# Design review: a nanobody against an actinomycete thioredoxin family protein

The starting design was a 119-residue nanobody (VHH) with no reliably modelled position on its target, a thioredoxin family protein from Actinomycetes. Every structure and every verdict on binding here came from computation, not from experiment.

Target sequence, possibly one domain of the protein: MDLTVLVVPRCPHAPLLRERLSLALGEPADAAVTWREITDTADAERLGMHGSPTLLINGTDPLAPPGQPASLSCRVGPLPTVEQLRALLAEARGGGAG

Starting nanobody: EVQLVESGGGLVQPGRSLTLSCAASGFTVSFGLMGWYRQAPGKQRELVAAIAFLGTYYADSVKGRFTISRDNAKNSIYLQMNSLRPEDTALYYCARIQKRGYGTKEIYWGQGTQVTVSS

Structure prediction before any mutation:
């Protein structure tokens, strides 16, 4: 399972996601997750970044609907809760582990 | 096990409204990517609307007329269909869309509910 978080520089919402991911994983997120700083709209489009922060599970944003435009915005929308993150991780492992 | 049960289809006149419902079991709709697809006779199944954590999607042919929504307490999604047209006639399927990553996905289908728009 490949976990990547895409952020823009100085995004104030990244620390909250880091904390929630650590709780959901049961280990420090910095040990389990690749953190990438994105500053270029072409990279945001190529990687499927939908604002900052974006969580990619196996290269895909599980929280975005089809056709969600790429964005470098530091969005103030709700982040997934710890329980929601646990559910997403379990679904991704079920596909790979099961 | 994952189950999706659609209801609310029927025969209606053009310009009228219908609300489709989809009750889910075996997973929680509040976290997932859910959608409504439709299949008209002789055509491929097409995504009409989707709801995800970050937002919604609508096909161009239904924007402004159809609204997808979610009720987490009832573990259900809905499709409000207003200003129905004969070309909206189709079998409508509730779907759970699981992105597996690397360009792959799994789709879990309901049985479908028929919507017929005719004079």
């Amino acid at each position: 399972m490949d976990l990547t978080v895409l952020v823009v520089p100085r995004c104030p919402h990244a620390p909250l996601l880091r904390e929630r991911l650590s709780l959901a994983l049961g280990e420090p997120a910095d040990a389990a997750v690749t953190w990438r700083e994105i500053t270029d709209t072409a990279d945001a489009e190529r990687l499927g970044m939908h604002g900052s922060p974006t969580l990619l599970i196996n290269g895909t944003d599980p929280l975005a609907p089809p056709g969600q435009p790429a964005s470098l915005s530091c969005r103030v929308g709700p982040l997934p809760t710890v329980e929601q993150l646990r559910a997403l991780l379990a679904e991704a492992r079920g596909g790979g582990a099961g | 096990e994952v189950q999706l049960v659609e209801s609310g289809g029927g025969l209606v006149q053009p310009g009228r409204s219908l609300t489709l419902s989809c009750a889910a079991s075996g997973f929680t709709v509040s976290f997932g990517l859910m959608g409504w697809y439709r299949q008209a006779p002789g055509k491929q199944r097409e995504l009409v609307a989707a709801i995800a954590f970050l937002g919604t999607y609508y096909a161009d042919s239904v924007k402004g007329r159809f609204t997808i929504s979610r009720d987490n307490a009832k573990n259900s999604i809905y499709l409000q269909m207003n200003s129905l047209r004969p070309e909206d006639t189709a079998l409508y399927y509730c779907a759970r869309i699981q992105k597996r990553g690397y360009g792959t996905k799994e789709i879990y289908w309901g049985q479908g509910t028929q919507v017929t728009v005719s004079s």

Residues are numbered sequentially along each chain, not by an antibody scheme. Each design was built on, and compared with, the best one so far, called the template.

## 1. K99S

Replacing the binder's CDR3 Lys99 with serine was predicted to be harmful. A long, positively charged side chain became a short, neutral one, but neither version had a dependable pose, so no contact could explain the result. The starting design remained the template.

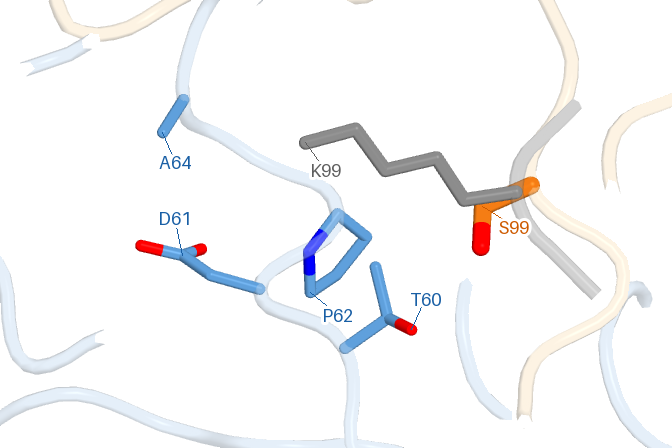
K99S is shown with the old side chain in gray, the new one in orange, and target residues Thr60, Asp61, Pro62 and Ala64 in blue. Dashes in these pictures mark polar contacts in a single prediction; only those that persist from model to model count as bonds in the text.

## 2. G55V/Q98Y

Together, G55V in CDR2 and Q98Y in CDR3 were predicted to diminish binding. Both swaps added bulk, and valine also restricted a flexible backbone position. The nanobody's placement stayed uncertain, and neither swap could be singled out.

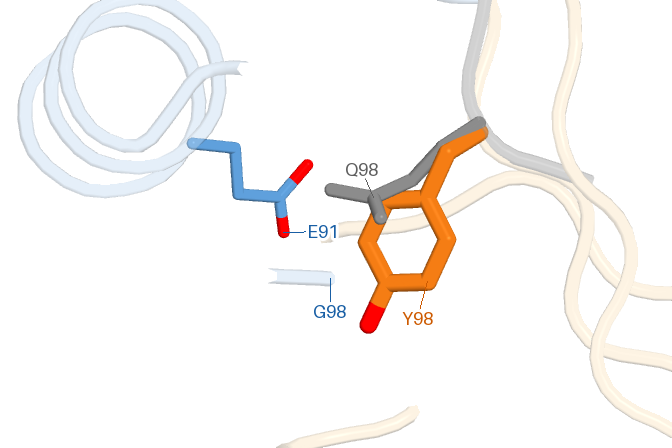
Q98Y is shown with target residues Glu91 and Gly98.

## 3. F31E/K99F

The F31E/K99F design was predicted to be harmful. It traded an aromatic ring for a negative charge in CDR1, and a positive charge for a ring in CDR3. Without a credible pose, the cause remained open.

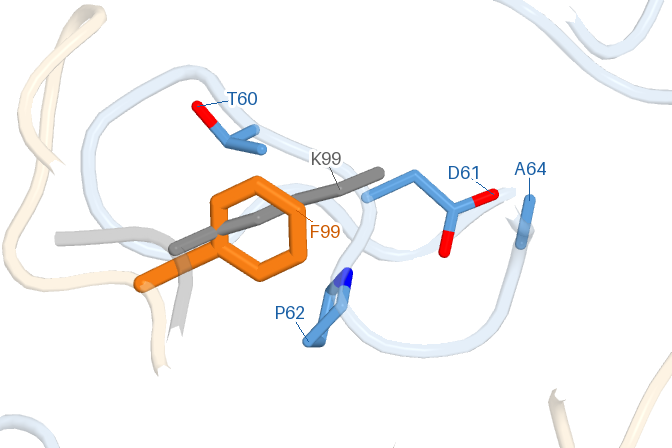
K99F appears beside target residues Thr60, Asp61, Pro62 and Ala64.

## 4. F53W

Enlarging the binder's CDR2 Phe53 to tryptophan was predicted to diminish binding. The swap kept the aromatic character but left the nanobody without a settled position, so there were no trustworthy contacts to compare.

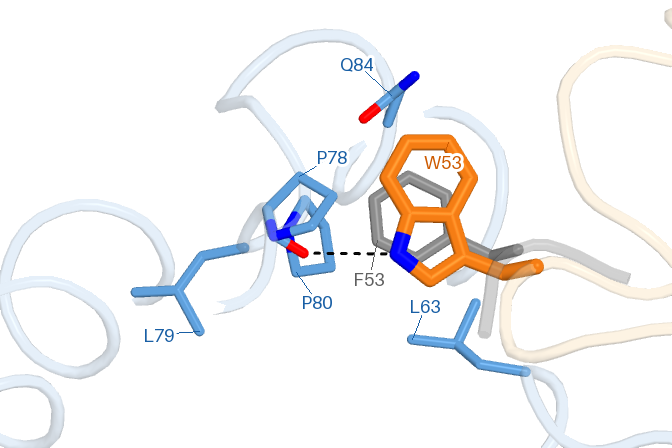
F53W is drawn with target residues Leu63, Pro78, Leu79, Pro80 and Gln84.

## 5. A50L/Y102N

Pairing A50L in CDR2 with Y102N in CDR3 was predicted to be harmful. One swap enlarged a small nonpolar side chain, and the other replaced a ring with a short amide. The complex was again too uncertain to show which mattered, and both were dropped.

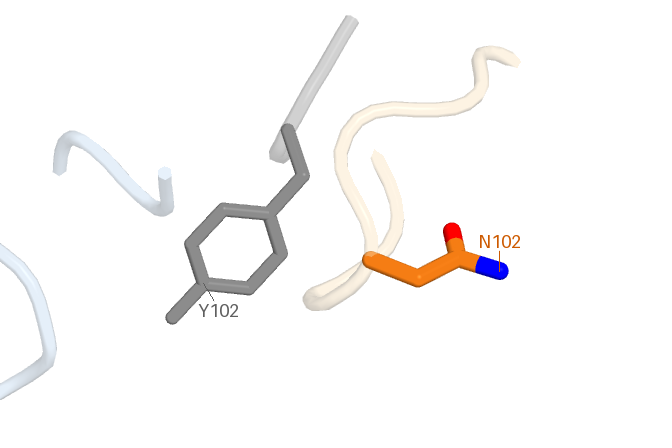
Y102N is shown with the old binder laid onto the new pose and no target residue near enough to draw.

## 6. L54Y

L54Y, in CDR2, was predicted to boost binding, and the nanobody now took up a well-defined pose. Its Tyr54 formed a backbone-to-backbone hydrogen bond with target Leu63, lay against target Leu63 and Arg75, and hydrogen-bonded to the backbone of target Pro78.

Tyrosine offers a flat packing surface tipped with a hydroxyl, which leucine lacks. That combination probably suited these target loops, where side chains and accessible backbone sat close together. This design became the template.

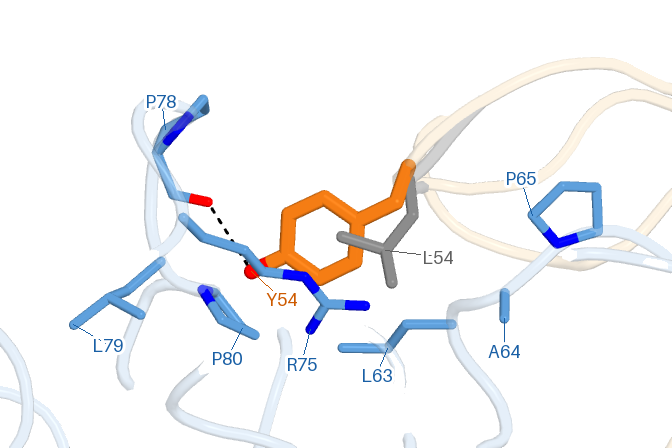
L54Y is shown among target residues including Leu63, Arg75 and Pro78.

## 7. R96Y

Swapping the binder's CDR3 Arg96 for tyrosine was predicted to diminish binding. Arginine had formed a salt bridge with Glu91 on a target helix, whereas tyrosine made only a hydrogen bond to it. A neutral hydroxyl was apparently a poor substitute for a positive charge beside this carboxylate, and the arginine stayed.

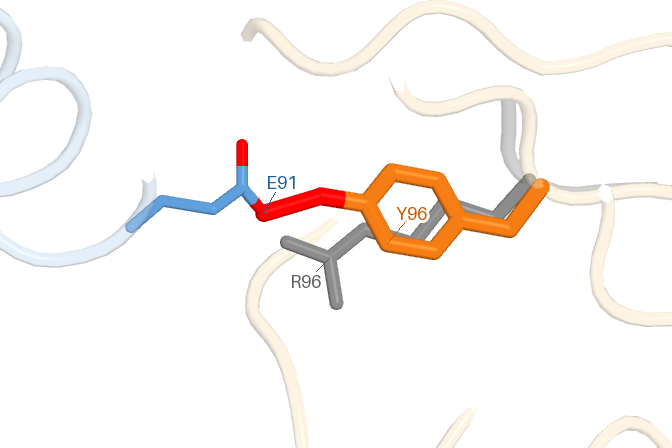
R96Y is drawn with target Glu91.

## 8. S30D/K99P

The combination S30D/K99P was predicted to be helpful. In CDR1, Ser30 had made no consistent contact, and Asp30 just reached target Gln84. In CDR3, Lys99 had rested against target Thr60 and hydrogen-bonded to the backbone of target Asp61 and Ala64, while Pro99 only brushed target Thr60 and Pro62.

The contacts did not explain the gain, since hydrogen bonds were lost. Proline may have stiffened CDR3 in a useful shape, or aspartate may have contributed near the helix. Both swaps entered the template.

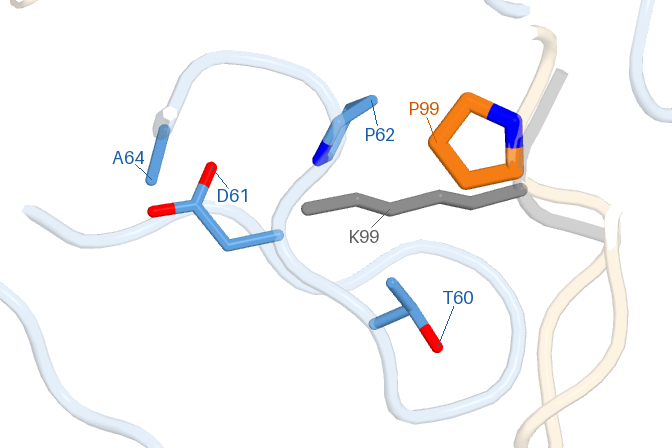
K99P appears with target residues Thr60, Asp61, Pro62 and Ala64.

## 9. A52Y/Q98H

A52Y/Q98H was predicted to diminish binding sharply. In the template, binder Ala52 had nestled against target Ala64 and Pro65, and binder Gln98 had hydrogen-bonded to target Glu91. After the swaps, no reliable pose remained. Tyrosine may have been too large to fit beside the target loop, though losing the glutamine could also have mattered.

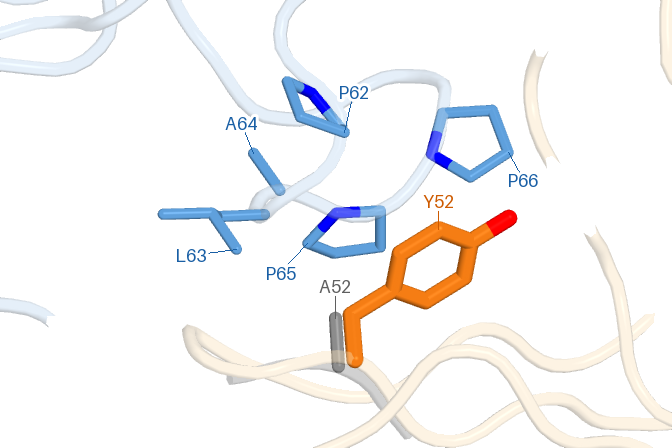
A52Y is shown beside the target stretch from Pro62 to Pro66.

## 10. Y102T

On its own, the CDR3 swap Y102T was predicted to be very harmful. Binder Tyr102 had lain against target Asn58 and shared a backbone-to-backbone hydrogen bond with it, but Thr102 kept no lasting contact. Threonine has the same backbone groups, so the ring's packing probably helped hold this part of the loop where the bond could form.

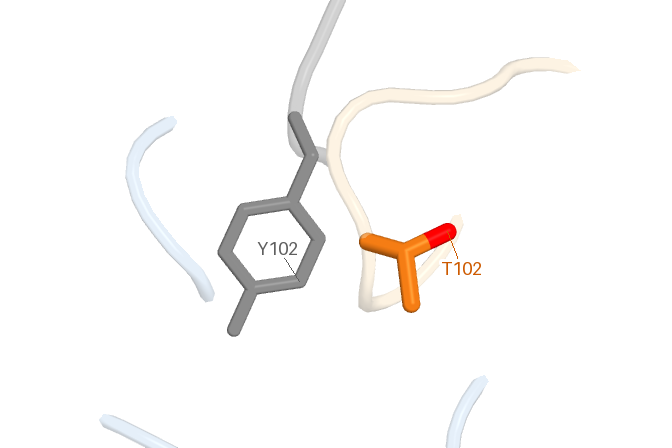
Y102T is shown with the old binder overlaid on the new pose, without any target residue close enough to include.

## 11. Y57I/G101L

Binding was predicted to diminish greatly with Y57I/G101L, and the pose became uncertain. The binder's CDR2 Tyr57 had leaned on target Pro66, while its CDR3 Gly101 had grazed target Asn58 and Thr60. Aromatic rings pack well against proline, and glycine fits turns that leucine may not, so either swap could have been responsible.

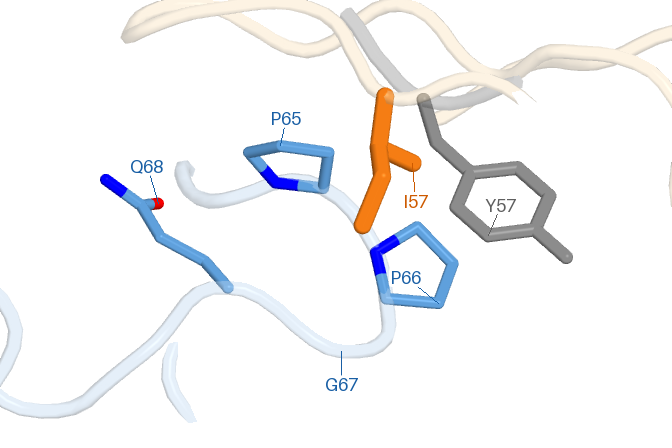
Y57I is drawn with target residues Pro65, Pro66, Gly67 and Gln68.

## 12. A52S

Changing binder Ala52 to serine was predicted to be strongly harmful. The alanine methyl had fitted against target Ala64 and Pro65, and adding a hydroxyl left the nanobody without a dependable placement. Taken with design 9, this suggested a snug, nonpolar spot with little tolerance for extra size or polarity.

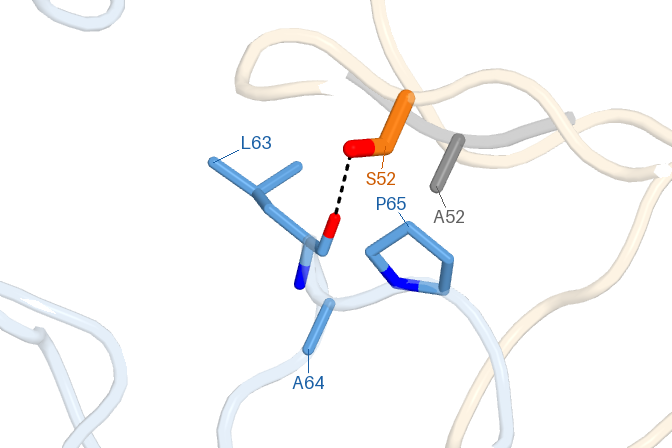
A52S appears beside target residues Leu63, Ala64 and Pro65.

## 13. F31S

The CDR1 swap F31S was predicted to diminish binding severely. Binder Phe31 had packed against target Leu63, Gln84 and Leu88, spanning a loop and a helix. With serine, the pose was no longer well defined. A small polar side chain presumably could not cover this largely hydrophobic patch, and design 8 remained the template.

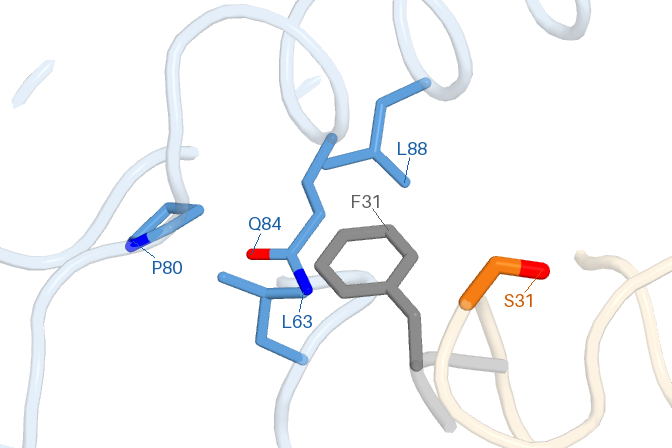
F31S is shown with the variant laid onto the earlier design's pose, beside target Leu63, Pro80, Gln84 and Leu88.

## 14. F31I/L33I

The CDR1 pair F31I/L33I was predicted to boost binding substantially. Binder Ile31 kept the packing against target Gln84 and Leu88, but gave up phenylalanine's contact with target Leu63. Binder Leu33 had only skimmed target Ala64, Pro65 and Pro66, whereas Ile33 settled against target Pro62.

The helix patch therefore seemed to need hydrophobic bulk but not necessarily a ring. The β-branched isoleucines may have fitted the surface more closely, although neither was tested alone. Both were carried into the template.

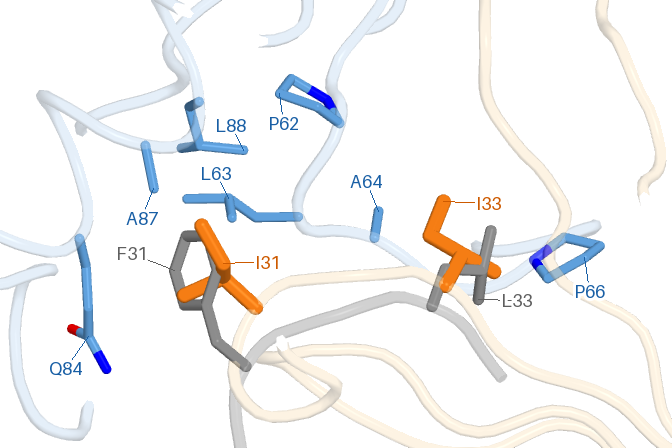
F31I/L33I is shown with target residues including Pro62, Leu63, Gln84 and Leu88.

## 15. R100S

Shortening the binder's CDR3 Arg100 to serine was predicted to be harmful. Arginine had made glancing contact with target Asn58 and Gly95, and serine kept only the former. So small a change hardly explained the result, though the lost positive charge may have mattered at longer range.

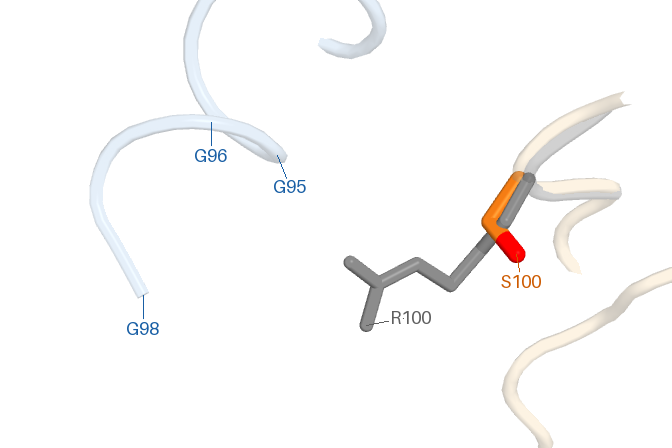
R100S is drawn with target residues Gly95, Gly96 and Gly98.

## 16. Y54F/G101A

With Y54F/G101A, binding was predicted to diminish. Binder Phe54 retained the backbone bond to target Leu63 and the packing against target Leu63 and Arg75, but lost the hydrogen bond to the backbone of target Pro78. Binder Ala101 stayed in light contact with target Asn58 and Thr60, while losing glycine's faint touch on target Ile57.

Elsewhere, binder Pro99 gained packing against target Pro62, and binder Arg100 and Gly103 gained backbone hydrogen bonds to target Thr60. The design fell behind despite these additions. The missing hydroxyl was a plausible cause, but a cost from replacing glycine could not be excluded.

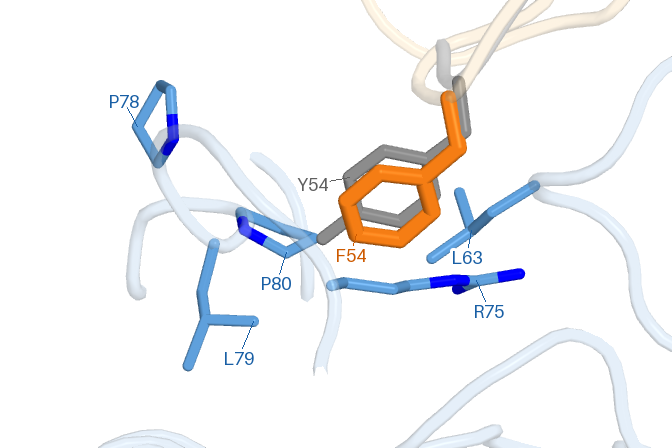
Y54F appears with target residues Leu63, Arg75, Pro78, Leu79 and Pro80.

## 17. D30S/G55S

D30S/G55S was predicted to be highly harmful. Binder Asp30 hydrogen-bonded to target Gln84 in this template, whereas Ser30 scarcely reached it. Binder Gly55 had lightly touched target Pro65, and Ser55 instead hydrogen-bonded to target Gln68.

The changes spread beyond the swaps. Binder Ile33 gained packing against target Ala64 and Pro65, but binder Ala50 came away from target Pro66, and binder Tyr54 lost its backbone bond to target Leu63. This suggested that CDR2 had shifted unfavorably, although the two swaps' effects could not be separated. Neither was kept.

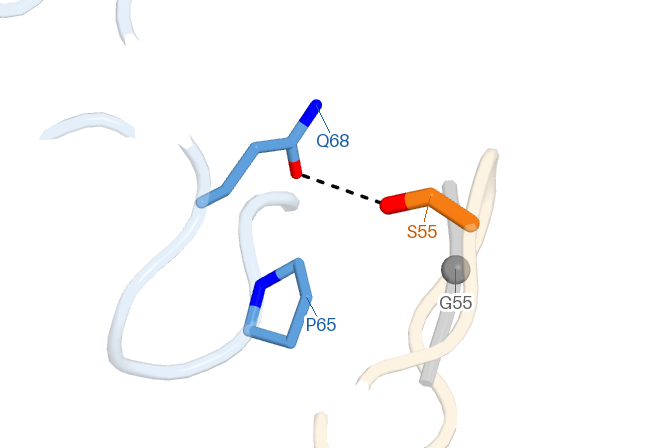
G55S is shown with target residues Pro65 and Gln68.

## The final design

Design 14 was the best overall. It carried S30D/F31I/L33I/L54Y/K99P relative to the start, had a well-defined modelled interface, and was predicted to bind far better.

Final nanobody: EVQLVESGGGLVQPGRSLTLSCAASGFTVDIGIMGWYRQAPGKQRELVAAIAFYGTYYADSVKGRFTISRDNAKNSIYLQMNSLRPEDTALYYCARIQPRGYGTKEIYWGQGTQVTVSS

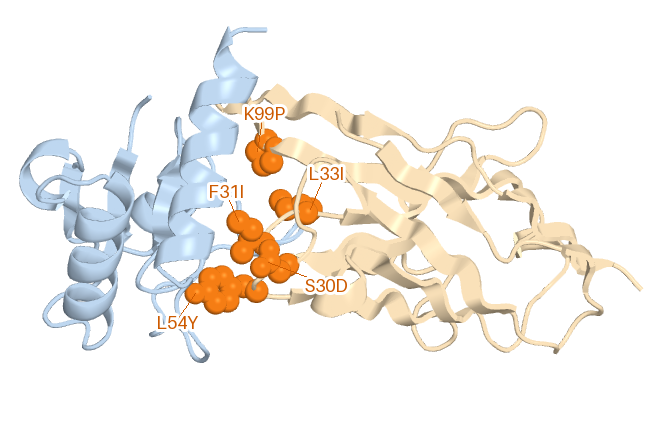
The whole final complex is shown with the target in pale blue, the binder in pale orange, and side chains that differ from the start as orange spheres.

## What this target wants from a binder

The predictions favored a CDR2 fitted closely to the target's proline-rich loops. Binder Phe53 and Tyr54 both made backbone hydrogen bonds with target Leu63, and Phe53 also covered target Pro78, Leu79 and Pro80. Tyrosine at binder position 54 was the only swap predicted to help when tested alone, offering both a ring and a hydroxyl. Binder position 52 favored small, nonpolar alanine, while binder Ala50 and framework Leu47 rested on target Pro66.

In CDR1, the predictions favored isoleucines at positions 31 and 33 as a pair, the first against target Gln84 and Leu88 and the second against target Pro62. Binder Asp30 and Pro99 were likewise supported as a pair. In CDR3, the preferred residues were a positively charged Arg96 opposite target Glu91, an aromatic Tyr102 against target Asn58, and arginine over serine at position 100.

The clearest things to avoid in the binder were small polar side chains at positions 31 and 102, and added size or polarity at 52. Its Gly55 and Gly101 were also best left alone, though each was only ever changed alongside another residue. Extra contacts did not guarantee better predicted binding, and the designs that gained them while giving up a Tyr54 hydrogen bond to the target's backbone fell behind.